# Designing a minibinder against a Kocuria polyketide cyclase

The target is a polyketide cyclase from Kocuria.

Target sequence: MTAQPTGRLDPAGHLVLSRTLPAPLEELWAAVTDPGRLGRWYGTWSGDPSSGRVGVLMTAEGADRPEPVLLRRCAPPRHLAVTLGTTADAWRVDLDLEDGDGTTVVRLTHRYPAAGDLDSVGPGWEYYLDRMVAAESGRDPDELDFARDYHPAMAQYYRALADELHARG

Starting binder: GVKEEIREILERMIEKADEVLKNNPEEREIIKEELREMIEKVFSSDLKNAEVVRLYRRLSQIRGLVDKIEFDDLKELAYEVIEEL

Predicted complex (target, then binder):
């Protein structure tokens, strides 16, 4: 199945992407917070979360060095807010989980993206969320091909969102 | 190859970081366009998928910092990417 872009701008100008999975809320919470589970589609993490900071090794990218991730808020099993890096303009990302009738929605919010960055950031999050769905569905996330299906394939869609965001400002 | 081109752009950017931030928006736009073009060259290369995703993410992060007047952060990230090549 060919990947399709899903990202939308919310009223505040955040980029929001969602996936719905036929799995319990607690199972998807583990998929995004357990080091072994997260490592299947994104990266493993280590360190002490109570310090407000962990190191994430981006195993999906073949990384050999952890990157810092700041934990802004964690409200199990529904909400995780992180900053991906330690620079002043590091990407701020929220994950929210909502259960429904036998399904769980995983919502990723990339806060206040620069309009000029949307055609880069959008396809990246589409790819990683599809990797999560694959891992949680018993498929191999490494079968996804970024250059074939995400960028530049989705760039025009996200440039249109960038134009929309720019017009608001 | 593409990795050598990436190294060359990042090294020039590190050298010019203060100039990009010192009231020279035309230089900032030029560097952002060079990074955009380099990102596209990564996608036309024969690099493996994991490496394409990694360079895409890292070059995108760098490009986003060009306008932020945080040249210590820009240089630090550029050095990290050079080391990862």
């Amino acid at each position: 199945m060919t990947a399709q872009p899903t990202g939308r701008l919310d009223p505040a100008g955040h980029l929001v992407l969602s996936r719905t999975l036929p799995a319990p809320l607690e199972e998807l919470w583990a998929a995004v917070t357990d080091p072994g589970r997260l490592g299947r589609w994104y990266g493993t993490w280590s360190g002490d979360p109570s310090s407000g900071r962990v190191g994430v090794l981006m195993t999906a990218e073949g990384a050999d060095r952890p990157e810092p991730v700041l934990l802004r808020r964690c409200a199990p099993p529904r909400h995780l807010a992180v900053t991906l890096g330690t620079t002043a303009d590091a990407w701020r990302v929220d994950l929210d989980l909502e259960d429904g009738d036998g399904t769980t929605v995983v919502r990723l919010t990339h806060r206040y993206p620069a309009a000029g960055d949307l055609d880069s950031v959008g396809p990246g999050w589409e790819y990683y969320l599809d990797r999560m769905v694959a891992a949680e569905s018993g498929r191999d996330p490494d079968e996804l091909d970024f250059a074939r299906d995400y960028h530049p394939a989705m760039a025009q869609y996200y440039r249109a969102l960038a134009d929309e965001l720019h017009a608001r400002g | 190859g593409v990795k050598e081109e990436i190294r060359e752009i990042l090294e020039r950017m590190i050298e010019k970081a203060d100039e990009v931030l010192k009231n020279n928006p035309e230089e900032r736009e030029i560097i952002k366009e060079e990074l955009r073009e380099m990102i596209e060259k990564v996608f036309s290369s024969d690099l493996k998928n994991a490496e394409v995703v990694r360079l895409y993410r890292r070059l995108s992060q760098i490009r986003g910092l060009v306008d932020k007047i945080e040249f210590d952060d820009l240089k630090e990230l550029a050095y990290e990417v050079i080391e990862e090549l």

Every structure and every effect on binding described here comes from a model's predictions, and none has been measured.

## The face around target Phe146 and His151

What does A50V+Y56L+K68R do to the starting binder? Predicted binding is far weaker, and the mutant is set aside. Binder positions 50 and 68 keep their partners. Leu56, in helix 3, still rests against target Ser120, Phe146 and His151, but lacks tyrosine's hydrogen bonds to the backbone of target Asp119 and Ser120. Losing the ring or its hydroxyl may matter, though neither is tested alone.

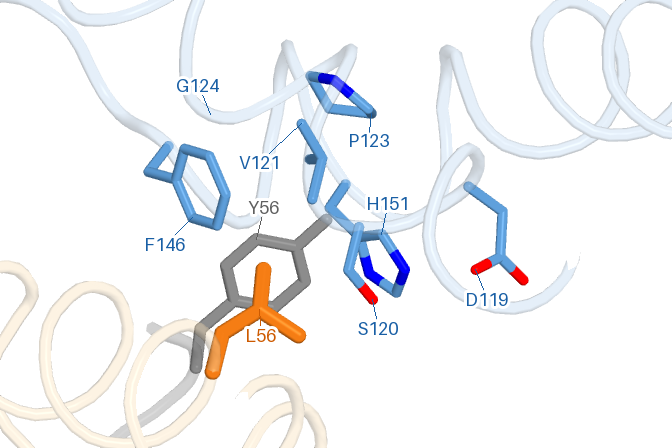
Y56L beside target Ser120, Phe146 and His151, with the old side chain gray, the new one orange and target residues blue. Each close-up shows one of several predicted models, with close polar atoms joined by dashes; the text goes by what most predictions agree on, which may be fewer bonds.

How does Y56N+G64E+K68R fare? It ranks far worse. The model cannot place this mutant with confidence, so its contacts offer no explanation. A small polar asparagine may be a poor substitute for a ring lying against the target's aromatic residues.

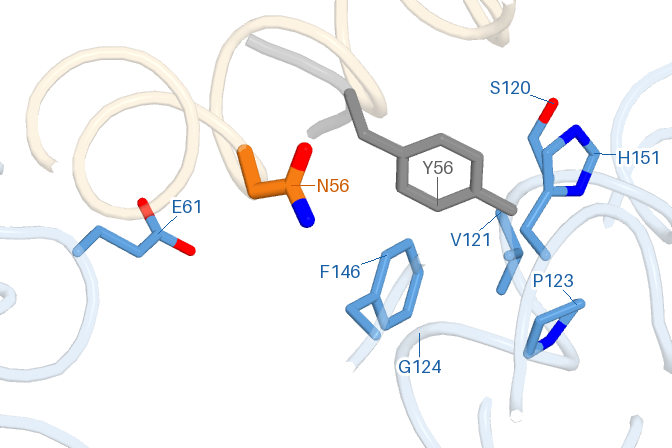
Y56N, laid onto the earlier design's pose, near target Ser120, Phe146 and His151.

What if E40D shortens an acid in helix 2? Predicted binding is about the same, and the working design stays. Binder Glu40 hydrogen-bonds to target His151, whereas Asp40 makes no lasting contact, so that bond appears dispensable.

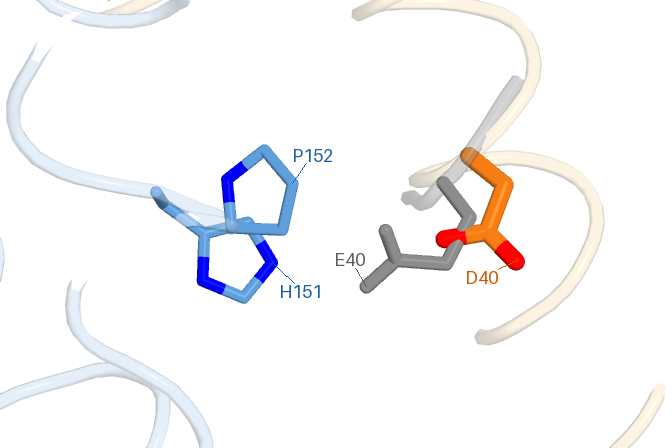
E40D near target His151 and Pro152.

## The patch around target Glu61 and Trp91

What comes of R57E+Q61R+E83D? It ranks worse. In helix 3, binder Arg57 lies against target Trp91 and forms salt bridges with target Glu61 and Glu67. Glu57 instead brings a negative charge close to that same Glu61. The repulsion plausibly outweighs the new salt bridge from binder Arg61 to target Asp89, while binder Asp83 simply keeps the pairing with target Arg65.

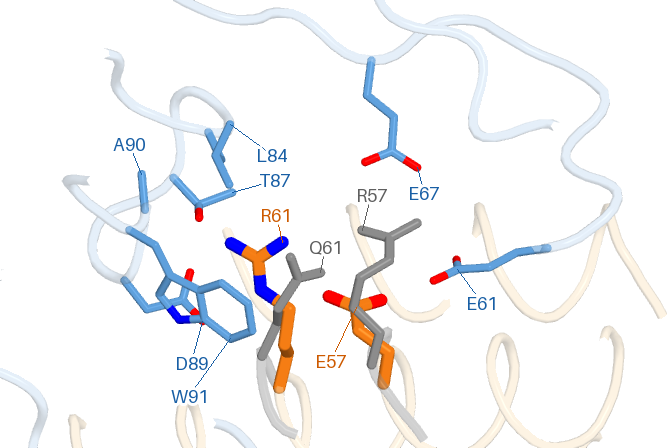
R57E+Q61R among target Glu61, Glu67, Asp89 and Trp91.

And R57V by itself? Predicted binding is far weaker. Valine only grazes target Glu61, and although binder Arg54 takes up salt bridges to both target glutamates, it does not rescue the mutant. Arginine's combination of reach and positive charge seems to be what position 57 needs.

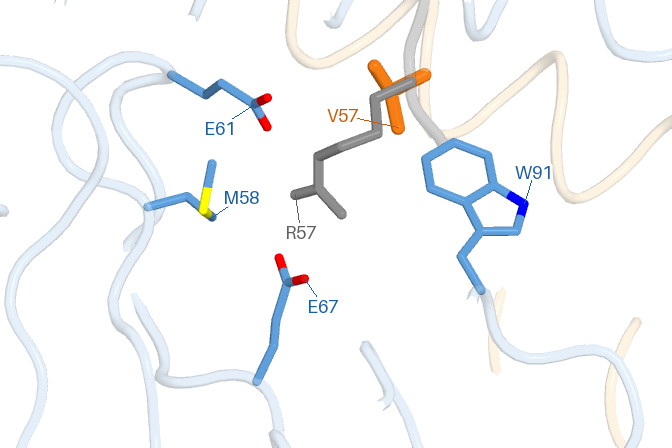
R57V beside target Glu61, Glu67 and Trp91.

## Helix 2 and its neighbors near target His151

What happens with F43S? It ranks better and becomes the working design. Binder Phe43 touches target Phe146, Ala147 and His151, while serine touches only His151. Elsewhere, binder Ile39 now meets target His151 and binder Ser60 meets target Trp91. Perhaps removing bulk lets the helices settle more comfortably.

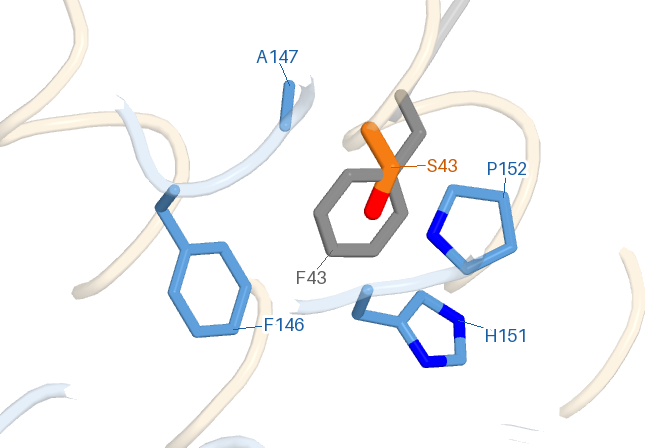
F43S beside target Phe146, Ala147 and His151.

Where does S43L+N49M+R54K lead? Predicted binding is weaker than the working design's. Binder Leu43 recovers the contacts phenylalanine had, again suggesting that more contact here need not help. Binder Met49 loses asparagine's hydrogen bonds to target Tyr127 and the Phe146 backbone, while Lys54 still leans on target Glu61. Either added bulk or lost polar anchoring could be responsible.

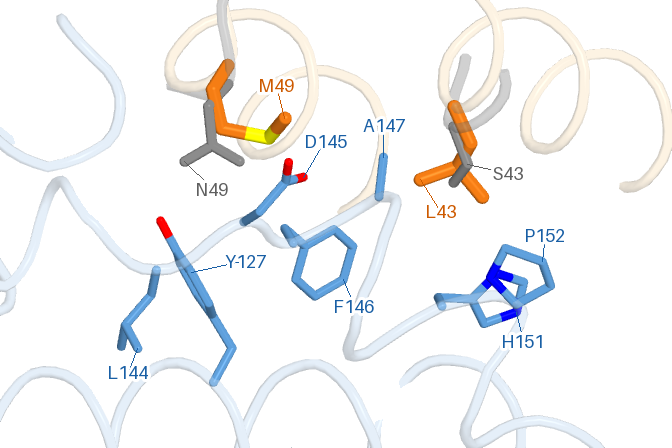
S43L+N49M near target Tyr127, Phe146, Ala147 and His151.

What about P25E+Y56F+D73E? It ranks about the same and is not kept. Binder position 25 stays clear of the target, and Glu73 adds a hydrogen bond to target Thr87. Binder Phe56 keeps tyrosine's packing without its hydrogen bond to the target Ser120 backbone, which suggests that the ring matters more than the hydroxyl.

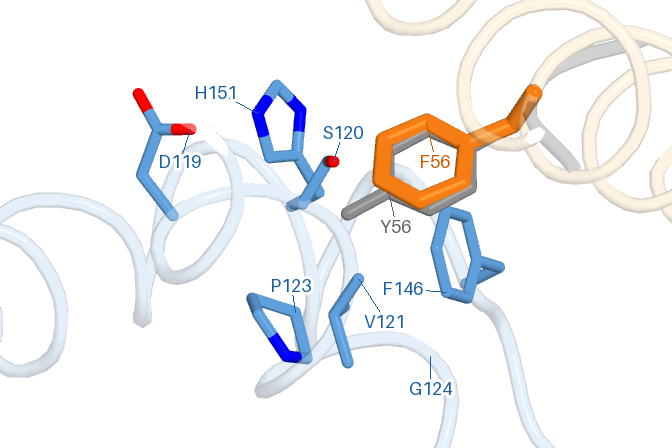
Y56F against target Ser120, Phe146 and His151.

## The loop around target Asp89 and the nearby acids

How does Q61H+D67R+D73E compare? Predicted binding is stronger, and all three edits enter the working design. Binder His61 keeps glutamine's contact with target Trp91 and adds hydrogen bonds to the side chain and backbone of target Asp89. Binder Arg67 replaces an unengaged acid and forms salt bridges with target Asp89 and Asp117. In helix 4, Glu73 reaches the backbone of target Ala88. Donors and positive charge suit this acidic surface, although the credit cannot be divided.

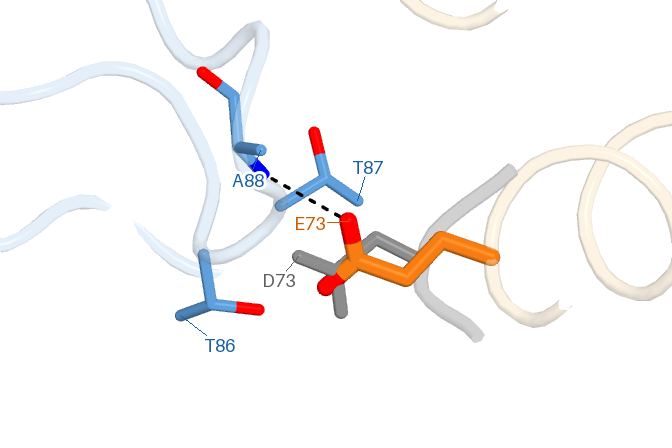
D73E beside target Thr86, Thr87 and Ala88.

What is the effect of R63M+E70I+E73D? The mutant ranks far worse. Binder Arg63 hydrogen-bonds to the target Gly116 backbone and pairs with target Asp119, and methionine can do neither. Binder Ile70, in a loop, leaves target Ala88, while the shorter Asp73 loses both target Thr87 and Ala88. Any of these losses could contribute.

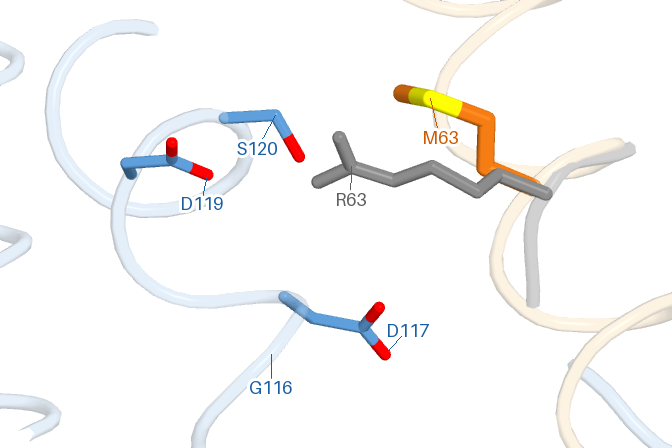
R63M near target Gly116, Asp117, Asp119 and Ser120.

## Along helix 3, from target Glu61 to Asp89

Does A50K alone make a difference? Predicted binding is essentially unchanged, so alanine stays. Binder Lys50 keeps the contact with target Glu61, adds one with target Ala60 and forms a salt bridge with target Asp142. An exposed charge pair may gain little over the same charges in water.

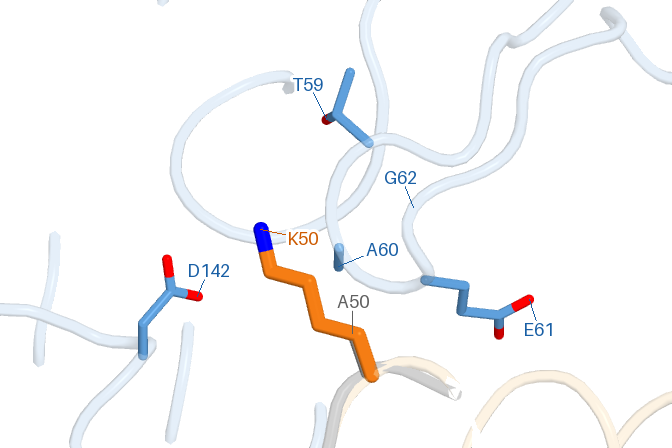
A50K near target Ala60, Glu61 and Asp142.

How does V52L+R58Q+L65H turn out? It ranks worse. Binder Leu52 sits closer against target Phe146, and Gln58 gives up arginine's faint contact with target Glu67. Binder His65 trades leucine's contact with target Ala88 for a hydrogen bond to target Thr87. Meanwhile, binder His61 and Arg67 lose their bonds to target Asp89, a plausible source of the decline.

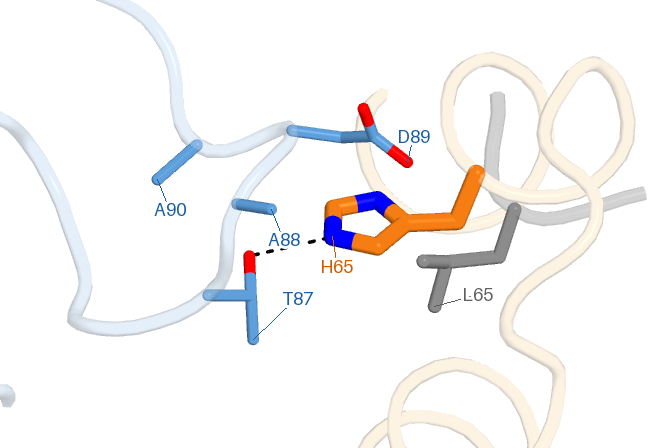
L65H beside target Thr87, Ala88 and Asp89.

What follows from A50L+L65F+E70D? Predicted binding is far weaker. Binder Leu50 touches target Glu61 just as alanine does. Binder Phe65 loses target Ala88, and Asp70 puts a negative charge near target Asp89. Again, the bonds from binder His61 and Arg67 to that aspartate disappear. A ring at 65 may disturb this network, though it never appears without other edits.

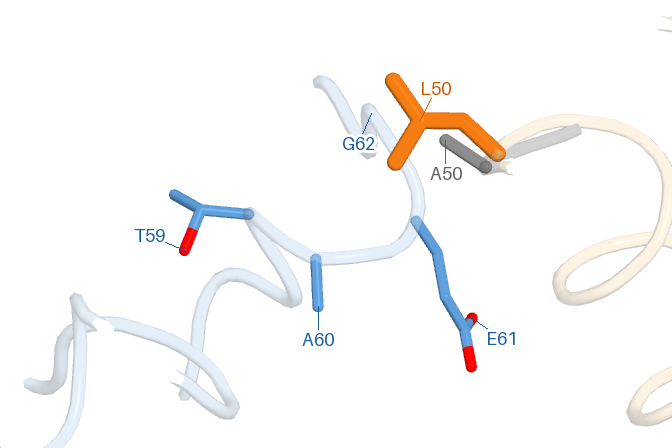
A50L near target Thr59, Ala60 and Glu61.

What do A50K+Y56F+S60I do together? The mutant ranks better and becomes the working design. Binder Ile60 exchanges serine's hydrogen bond to target Ser120 for packing against target Trp91, Asp117 and Ser120. Binder Phe56 keeps the ring's contacts, while Lys50 reaches target Asp142 and the Thr59 backbone. Since A50K alone and an earlier mutant containing Y56F changed little, isoleucine filling space beside the tryptophan is an attractive explanation, but it is not isolated.

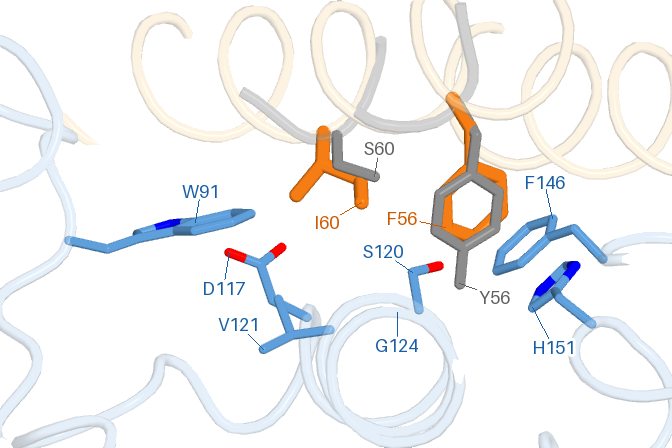
Y56F+S60I among target Trp91, Asp117, Ser120, Phe146 and His151.

## Helix 4 and target Thr87 and Ala88

What results from R67M+E73H+E83Y? Predicted binding is weaker, and the working design stands. Binder Met67 loses the salt bridges to target Asp89 and Asp117. Binder His73 touches target Ala88 but gives up glutamate's backbone hydrogen bond there and its contact with target Thr87. Binder Tyr83 loses only a glancing contact with target Arg65, so the other two edits are likelier causes.

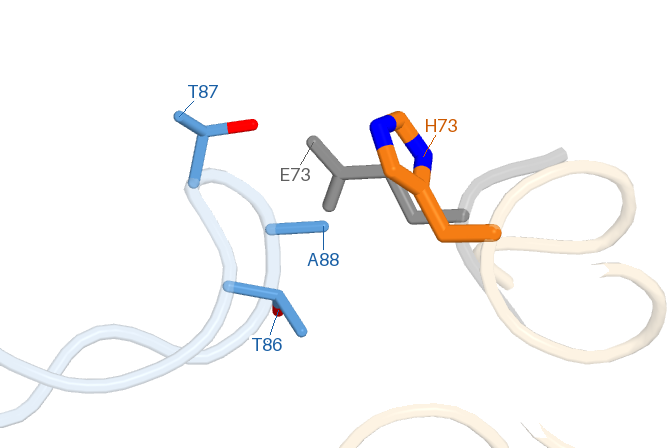
E73H beside target Thr86, Thr87 and Ala88.

## The whole interface

The best design carries F43S+A50K+Y56F+S60I+Q61H+D67R+D73E. It ranks far better than the start, and its interface is predicted with confidence.

Final binder: GVKEEIREILERMIEKADEVLKNNPEEREIIKEELREMIEKVSSSDLKNKEVVRLFRRLIHIRGLVRKIEFDELKELAYEVIEEL

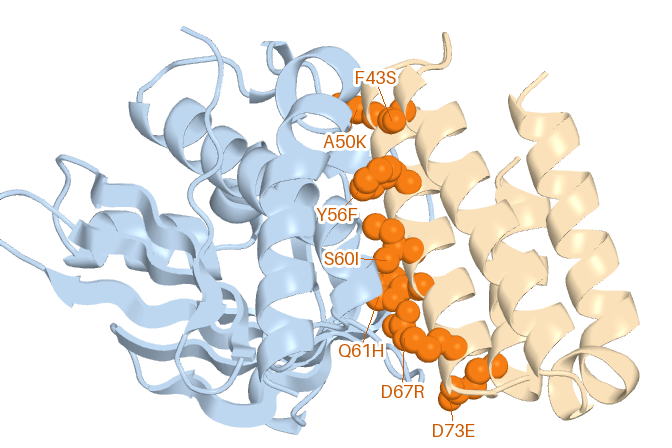
The final complex, with the target pale blue, the binder pale orange and side chains that differ from the start as orange spheres.

What, then, does this target want? The predictions favor a binder whose helix 3 offers positive charge and hydrogen-bond donors to an acidic surface. The clearest case is binder Arg57, facing target Glu61, Glu67 and Trp91. Combined edits also support binder His61 and Arg67 at target Asp89, and Arg63 near target Gly116 and Asp117.

For packing, they favor an aromatic ring at binder position 56 against target Phe146 and His151, and probably isoleucine at 60 beside target Trp91. Binder Val53, never varied, sits against target Tyr127, Tyr128 and Phe146. At binder position 43, small serine is preferred to phenylalanine. More tentatively, the binder benefits from Asn49 bonding to target Tyr127, Leu65 beside target Asp89, and Glu73 reaching the target Ala88 backbone.

The predictions argue against bulk at binder position 43, leucine or asparagine at 56, rings at 65, removing the arginines at 57, 63 or 67, and placing acids close to target Glu61 or Asp89.